Recognition of a helical surface on ComFB by a nanobody

A helical surface that mixes hydrocarbon with charge poses a double problem: a binder must cover the nonpolar side chains without stranding the charged ones away from water. The late competence development protein ComFB, from Tissierellales, presents such a site, with isoleucine, leucine and alanine lying among glutamate, lysine and arginine. The binder here is a nanobody, with three recognition loops, CDR1 to CDR3. All structures and binding effects below are computed predictions, and they may be mistaken.

Target sequence, possibly one domain of the protein: MTKNYMEILVKNALNEIIDKYDICKCDKCKKDIMAIALNNLPPKYFLSSNDESEKTSFLLDRQIKISVLAKVIEAIEIFTSKKNLAL

Starting nanobody: QVQLQESGGGLVQAGGSLRLSCAASGSFFILITPGWYRQAPGKQRELVAAIRRAGSAEYANSVKGRFTISRDNAANTVYLQMNSLKPEDTAVYYCNVETLNLNGEEYQYWGQGTQVTVSS

In silico complex, binder last:
């Protein structure tokens, strides 16, 4: 199955920072936060002809990682505002 | 390191307008909740406005309807549009930013302060 490598970065960023927020941290809530972030990031797929080093370079790229972290923070804020409105 | 560049203060007559800017520069950081505080002589520093990354804003009651905070995430810049200024708005205005880096470290930075003086 084709894999969006942006999912790896989003999951890693969320796990790194989620404890800084007083929010629900269950699997369903994490999935919703990840979905919000991924919908606001370009997907990243690799062709069979791409070297494995290209995947590693993408996952370690600090500019990409900071962009992903920004979108994850925005996703947490959006998720929190929707939950507050439901109260 | 994150560095702040503030601009936009000065002397203005009551009823006038000013626009404050605070630009943050550095490598590999995220502005989380930048904002503006002010301090008049003999008074405590008070929150004027703050804005979250997704755009939600908070305002002091004394400035609601007159001041608007905004941010440009691509430029790491926060703005305060101050309309219908009153003499009681006279204060030193400080940019405050909270940052997050790739190591998950949080830092808070304060600007040098910008004098706003509103004459009657």
């Amino acid at each position: 199955m084709t894999k969006n490598y942006m999912e790896i970065l989003v999951k890693n960023a969320l796990n790194e920072i989620i404890d800084k927020y007083d929010i629900c941290k269950c699997d369903k809530c994490k999935k919703d936060i990840m979905a919000i972030a991924l919908n606001n990031l370009p997907p990243k797929y690799f062709l069979s002809s791409n070297d494995e080093s290209e995947k590693t370079s993408f996952l370690l790229d600090r500019q990409i990682k900071i962009s992903v972290l920004a979108k994850v923070i925005e996703a947490i804020e959006i998720f929190t505002s929707k939950k507050n409105l439901a109260l | 390191q994150v560095q702040l560049q503030e601009s936009g203060g000065g002397l203005v007559q009551a009823g006038g307008s000013l626009r404050l800017s605070c630009a943050a520069s550095g490598s590999f950081f995220i502005l989380i909740t930048p904002g503006w505080y002010r301090q008049a002589p003999g008074k405590q520093r008070e929150l004027v406005a703050a804005i979250r990354r997704a755009g939600s804003a908070e305002y002091a009651n004394s400035v609601k309807g007159r001041f608007t905070i905004s941010r440009d995430n691509a430029a790491n810049t926060v703005y305060l549009q101050m309309n219908s200024l009153k003499p009681e708005d006279t204060a030193v205005y400080y940019c405050n930013v909270e940052t997050l880096n790739l190591n998950g470290e949080e830092y808070q930075y304060w600007g040098q302060g910008t004098q706003v003086t509103v004459s009657s």

Numbering runs sequentially along each chain, not by an antibody scheme. Initially, Phe28 of CDR1 rests on the target's Arg62 and Gln63, and Ile30 on its Ile66, Leu69, Ala70 and Ile73. Arg52, Arg53 and Ala54 of CDR2 gather around the target's Glu74 and Glu77, while Leu100, Leu102 and Gly104 of CDR3 reach from its Lys20 across to Arg62. Mutations are always in the nanobody, and each mutant is compared with the parent, the best design up to that point.

1. I30W, in CDR1, is predicted to be very harmful. Ile30 lies against the target's nonpolar patch of Ile66, Leu69, Ala70 and Ile73, whereas the tryptophan mutant has no reliable modelled position on the target. A rigid indole is probably too large for a space that suits a compact, branched side chain.

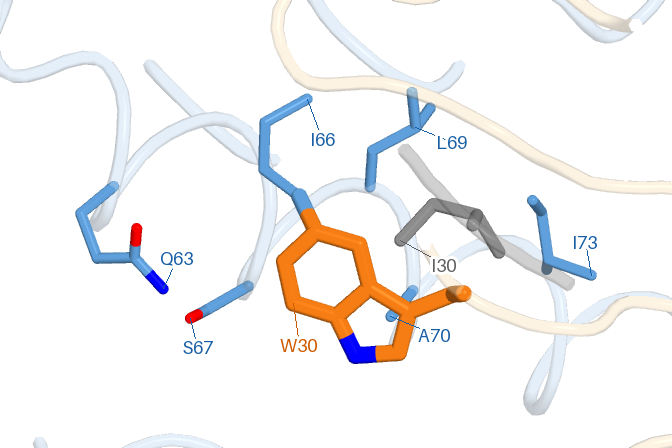
I30W near the target's Ile66, Leu69, Ala70 and Ile73, with old side chains gray, new ones orange and target residues blue in all close-ups. These views use one predicted model apiece and draw its polar contacts as dashes; the text follows the consensus of the predictions, so the two can differ.

2. R53P, N101F and N103S together give a much poorer predicted binder. In CDR2, proline reaches the target's Ile73 and still touches Glu74, but gives up arginine's packing on Ala70, salt bridge to Glu74 and backbone hydrogen bond to Glu77. The two CDR3 positions are marginal before and after. New hydrogen bonds from the nanobody's Ser56 and Asn73 to these glutamates apparently do not compensate.

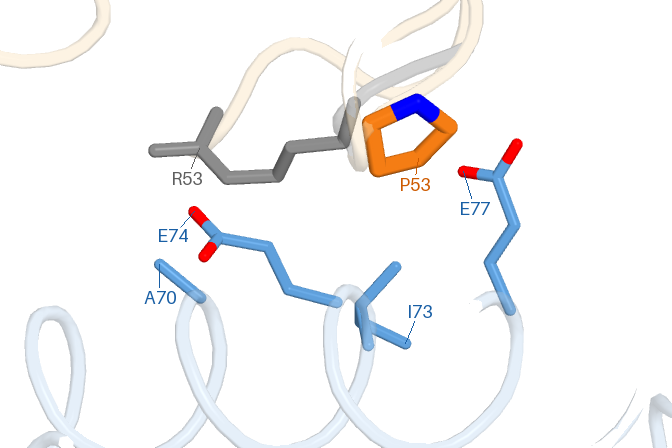
R53P beside the target's Ala70, Ile73, Glu74 and Glu77.

3. Combining I30W with A54N and G104D is predicted to diminish binding severely. In the parent, the backbones of Ala54 and Gly104 hydrogen-bond to the target's Glu77 and Lys20, respectively; the mutant cannot be placed with confidence. Since I30W has this effect alone, little can be learned about its companions.

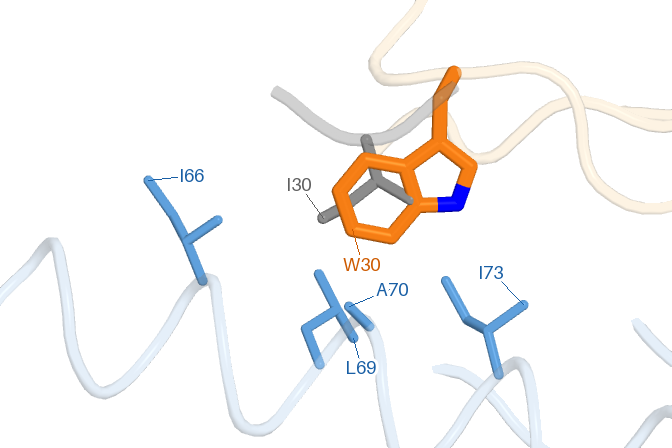
I30W against the target's Ile66, Leu69, Ala70 and Ile73.

4. The mutant carrying F29L, R53K and N101D is a far poorer predicted binder. Phe29 and Asn101 only graze the target in the parent, while Arg53 engages its Ala70, Glu74 and Glu77. Lysine preserves the positive charge, yet no dependable complex emerges, leaving the responsible mutation unidentified.

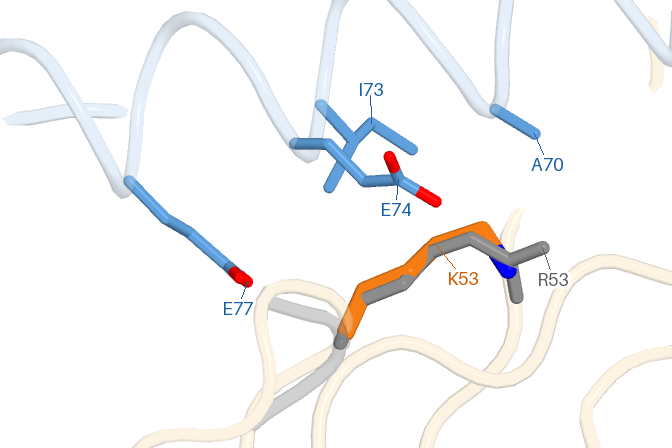
R53K with the target's Ala70, Ile73, Glu74 and Glu77.

5. L102M, in CDR3, is predicted to be harmful. Leucine spans the target's Arg62, Lys65 and Ile66, but methionine keeps only Arg62, and the nanobody's Arg52 also slips off Glu77. Arginine and lysine have hydrocarbon stems that can serve as packing surfaces, and a forked leucine seems to cover them better than a slender, flexible chain.

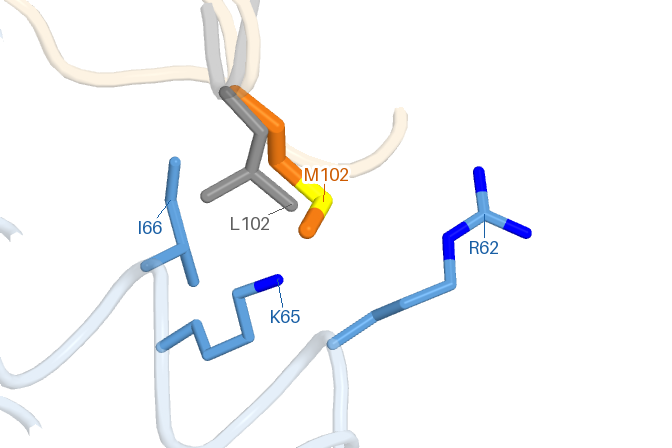
L102M next to the target's Arg62, Lys65 and Ile66.

6. A54G is predicted to diminish binding sharply. This CDR2 position retains its backbone hydrogen bond to the target's Glu77, but its packing on that residue disappears with the methyl group. Glycine also makes a backbone more flexible, so the cost may combine lost contact with a less well ordered loop.

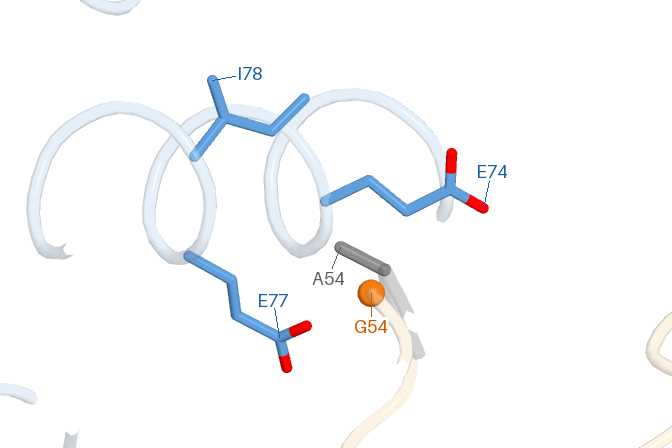
A54G near the target's Glu74, Glu77 and Ile78.

7. I32V, A54P and L100M yield a poorer predicted binder. Position 32 in CDR1 stays marginal, and Met100 trades the target's Lys20 for Ile17 while keeping Leu69 and Ile73. Pro54 loses its hold on Glu77, and the backbone bond from neighbouring Arg53 goes too. Proline has no amide hydrogen to donate, making it a plausible, though unproven, cause.

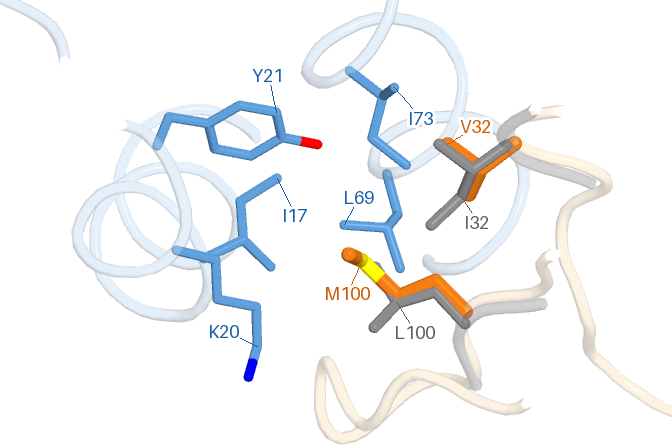
L100M and I32V with the target's Ile17, Lys20, Leu69 and Ile73.

8. R52K is predicted to be harmless, leaving binding about the same. Lysine lies against the target's Glu77 as arginine does, and in this parent either long, cationic side chain appears adequate. Arg52 is retained.

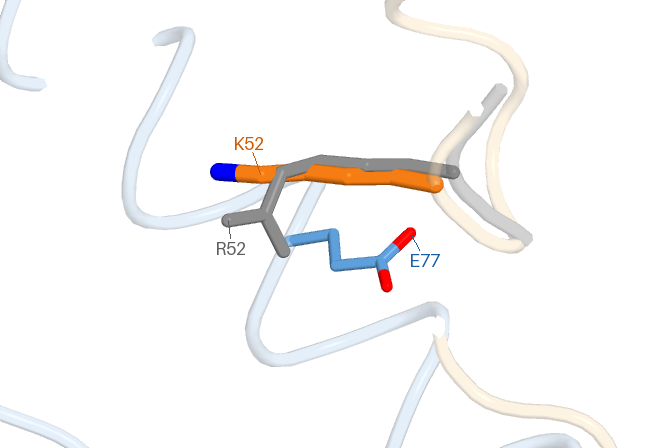
R52K beside the target's Glu77.

9. Introducing I32W, R53S and G104E is predicted to be highly harmful. No trustworthy binding geometry is found. Tryptophan adds bulk where Ile32 brushes the target's Glu77, serine is too short to reproduce Arg53's salt bridge to Glu74, and Glu104 brings negative charge near Glu16. Any of these might contribute.

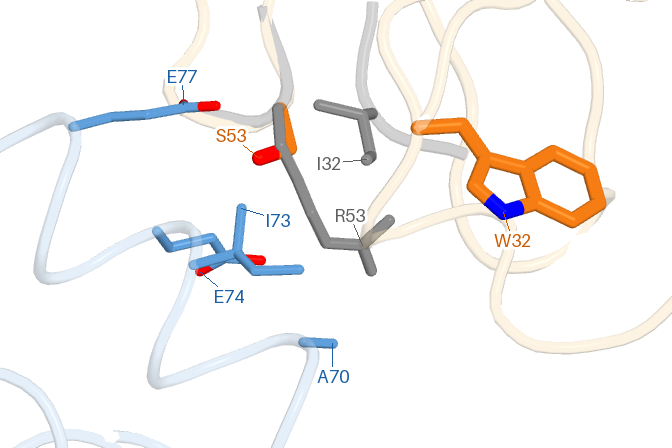
R53S and I32W, laid onto the parent's pose, with the target's Ala70, Ile73, Glu74 and Glu77.

10. G104L is predicted to boost binding. Glycine offers only a backbone hydrogen bond to the target's Lys20; leucine keeps it and adds packing against Glu16, Ile17 and Leu69. The nanobody's Ile32 also settles onto the target's Ile73. The gain probably comes from covering unused nonpolar surface without sacrificing a polar contact. This mutant becomes the parent.

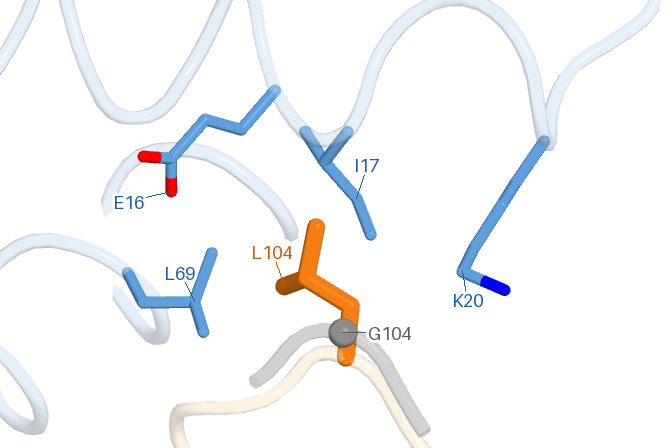
G104L among the target's Glu16, Ile17, Lys20 and Leu69.

11. R53L makes a better predicted binder. The salt bridge to the target's Glu74 is lost, but leucine preserves the packing on Ala70 and Glu74 and the backbone bond to Glu77, and adds Ile73. Arg52 now forms a salt bridge with Glu77, although Ile30 releases Ile73 and Leu104 releases Leu69. An exposed ion pair often earns little after desolvation, so a well fitted hydrocarbon may be worth more here. R53L joins G104L in the parent.

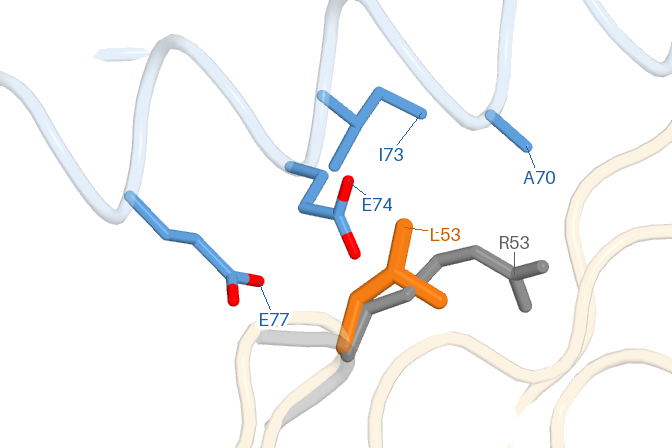
R53L facing the target's Ala70, Ile73, Glu74 and Glu77.

12. F28P, I30F and R52K are jointly predicted to diminish binding greatly. Proline merely skims the target's Arg62 and Gln63, where Phe28 lies firmly. Phe30 extends to Ile73 as the nanobody's Ile32 loses it. Lys52 scarcely reaches Glu77, so a mutation tolerated earlier now comes with the loss of a salt bridge. The blame cannot be apportioned.

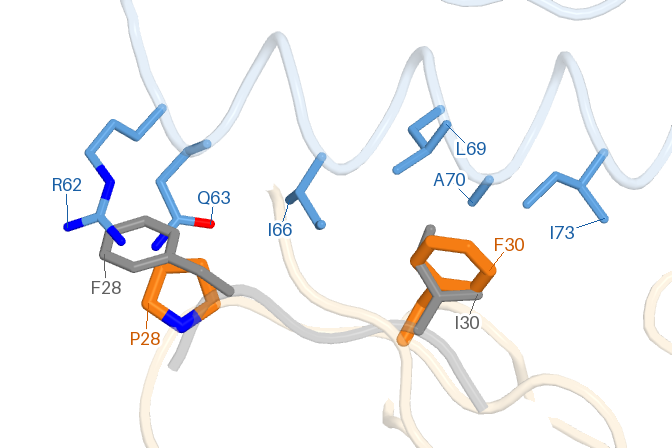
I30F and F28P along the target's Arg62, Gln63, Ile66, Leu69, Ala70 and Ile73.

13. With F29A, R52L and N101Q, the nanobody is a much poorer predicted binder. Leu52 touches the target's Glu77 but cannot pair with its charge, and Gln101 makes no lasting contact. Ala29 moves onto Ile66, while Phe28 leaves Arg62 and Gln63 and Ile30 leaves Ile66. Phe29 may therefore help shape CDR1 despite hardly touching the target, although it is never changed alone.

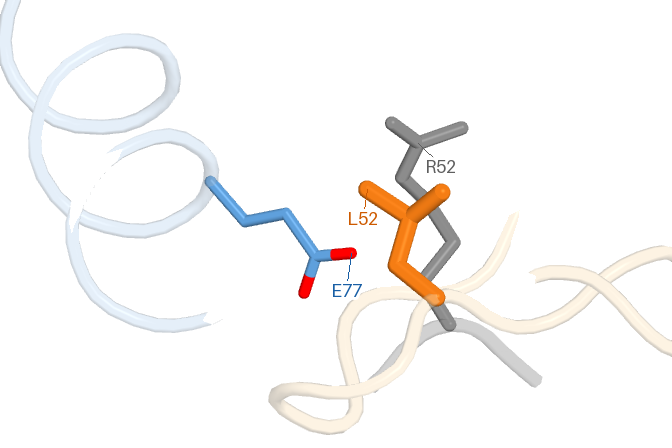
R52L next to the target's Glu77.

14. F28Y is predicted to be harmless, with no clear gain. Tyrosine's ring lies on the target's Arg62 and Gln63 just as phenylalanine's does, and the added hydroxyl finds no evident partner. The parent keeps Phe28.

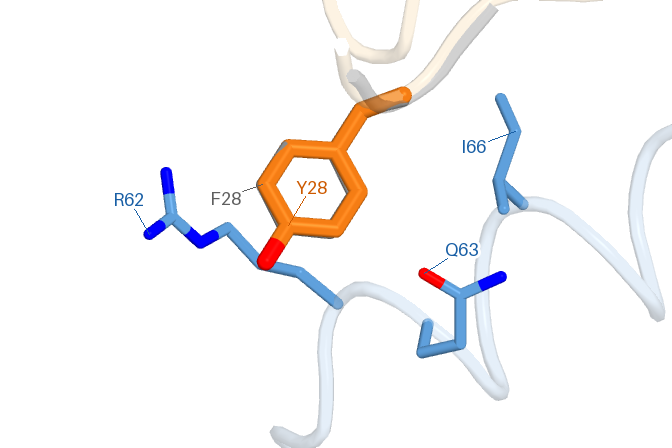
F28Y against the target's Arg62, Gln63 and Ile66.

15. The combination of F28W, L53F and L102V is predicted to be very harmful. Both new aromatic residues keep their predecessors' partners, and Ile30, Leu100 and Leu104 even gain packing. However, the shorter Val102 holds only the target's Ile66, abandoning Arg62 and Lys65, and Arg52 loses its salt bridge to Glu77. These losses may outweigh the gains, or the larger rings may fit badly.

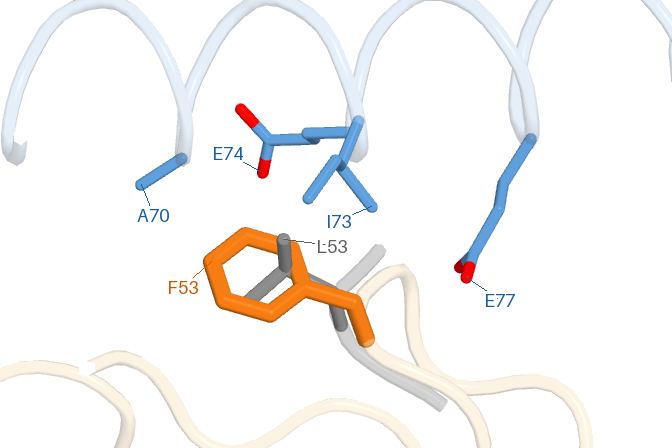
L53F with the target's Ala70, Ile73, Glu74 and Glu77.

16. L104Q is predicted to diminish binding. Glutamine keeps the backbone bond to the target's Lys20, packs on Ile17 and Lys20, and hydrogen-bonds to Glu16 where leucine packs against it. The nanobody's Leu100 gains Ile17, but the Arg52 salt bridge disappears. An amide gives up hydrogen bonds to water on binding, so its new bond may be a poor exchange for nonpolar burial.

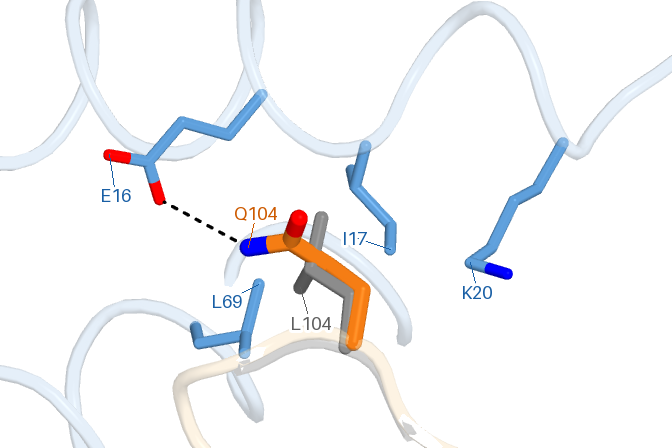
L104Q among the target's Glu16, Ile17, Lys20 and Leu69.

17. I32L, P34G and L100I together are predicted to be helpful. Leu32 maintains the packing on the target's Ile73. Ile100 rests on Lys20, whereas Leu100 in this parent only brushes the nonpolar patch, and Leu104 regains Leu69. Position 34 has no stable contact either way, so any effect there is presumably on CDR1 conformation. No single mutation can be credited, and all three are kept.

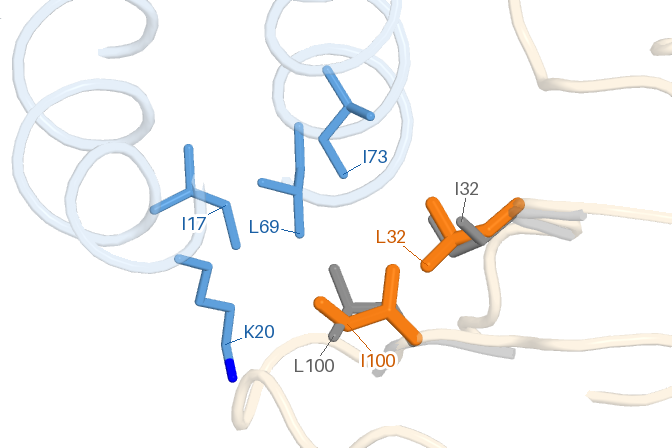
L100I and I32L near the target's Ile17, Lys20, Leu69 and Ile73.

This last mutant is the best overall. Carrying I32L, P34G, R53L, L100I and G104L, it is a far better predicted binder than the starting nanobody. Its confidently modelled interface also includes a salt bridge from the nanobody's Glu106 to the target's Lys20.

Final nanobody: QVQLQESGGGLVQAGGSLRLSCAASGSFFILLTGGWYRQAPGKQRELVAAIRLAGSAEYANSVKGRFTISRDNAANTVYLQMNSLKPEDTAVYYCNVETINLNLEEYQYWGQGTQVTVSS

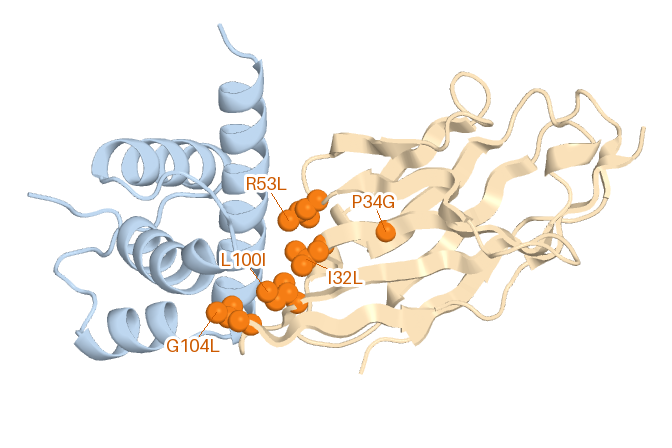
The final complex, with the target pale blue, the nanobody pale orange and side chains that differ from the start as orange spheres.

For this site, the predictions favor medium-sized, branched aliphatic side chains over the target's nonpolar surface: Ile30 on Ile66, Leu69 and Ala70, Leu32 and Leu53 on Ile73, and Leu104 on Ile17 and Leu69. The same chemistry suits its charged residues' stems, with Leu102 across Arg62 and Lys65 and Ile100 on Lys20. Nanobody position 28 accepts phenylalanine or tyrosine against Arg62 and Gln63. The favored polar anchors are the target's Glu77, held by Arg52 and the backbones of Leu53 and Ala54, and its Lys20, held by Glu106 and the backbone of Leu104.

The clearest changes to avoid in the nanobody are tryptophan at 30, glycine at 54, methionine at 102 and glutamine in place of Leu104. Proline in CDR2 and acidic residues at 104 are suspect, but appear only alongside other mutations. Above all, the predictions favor close nonpolar fit with the backbone hydrogen bonds intact over supplying a polar partner for every charge.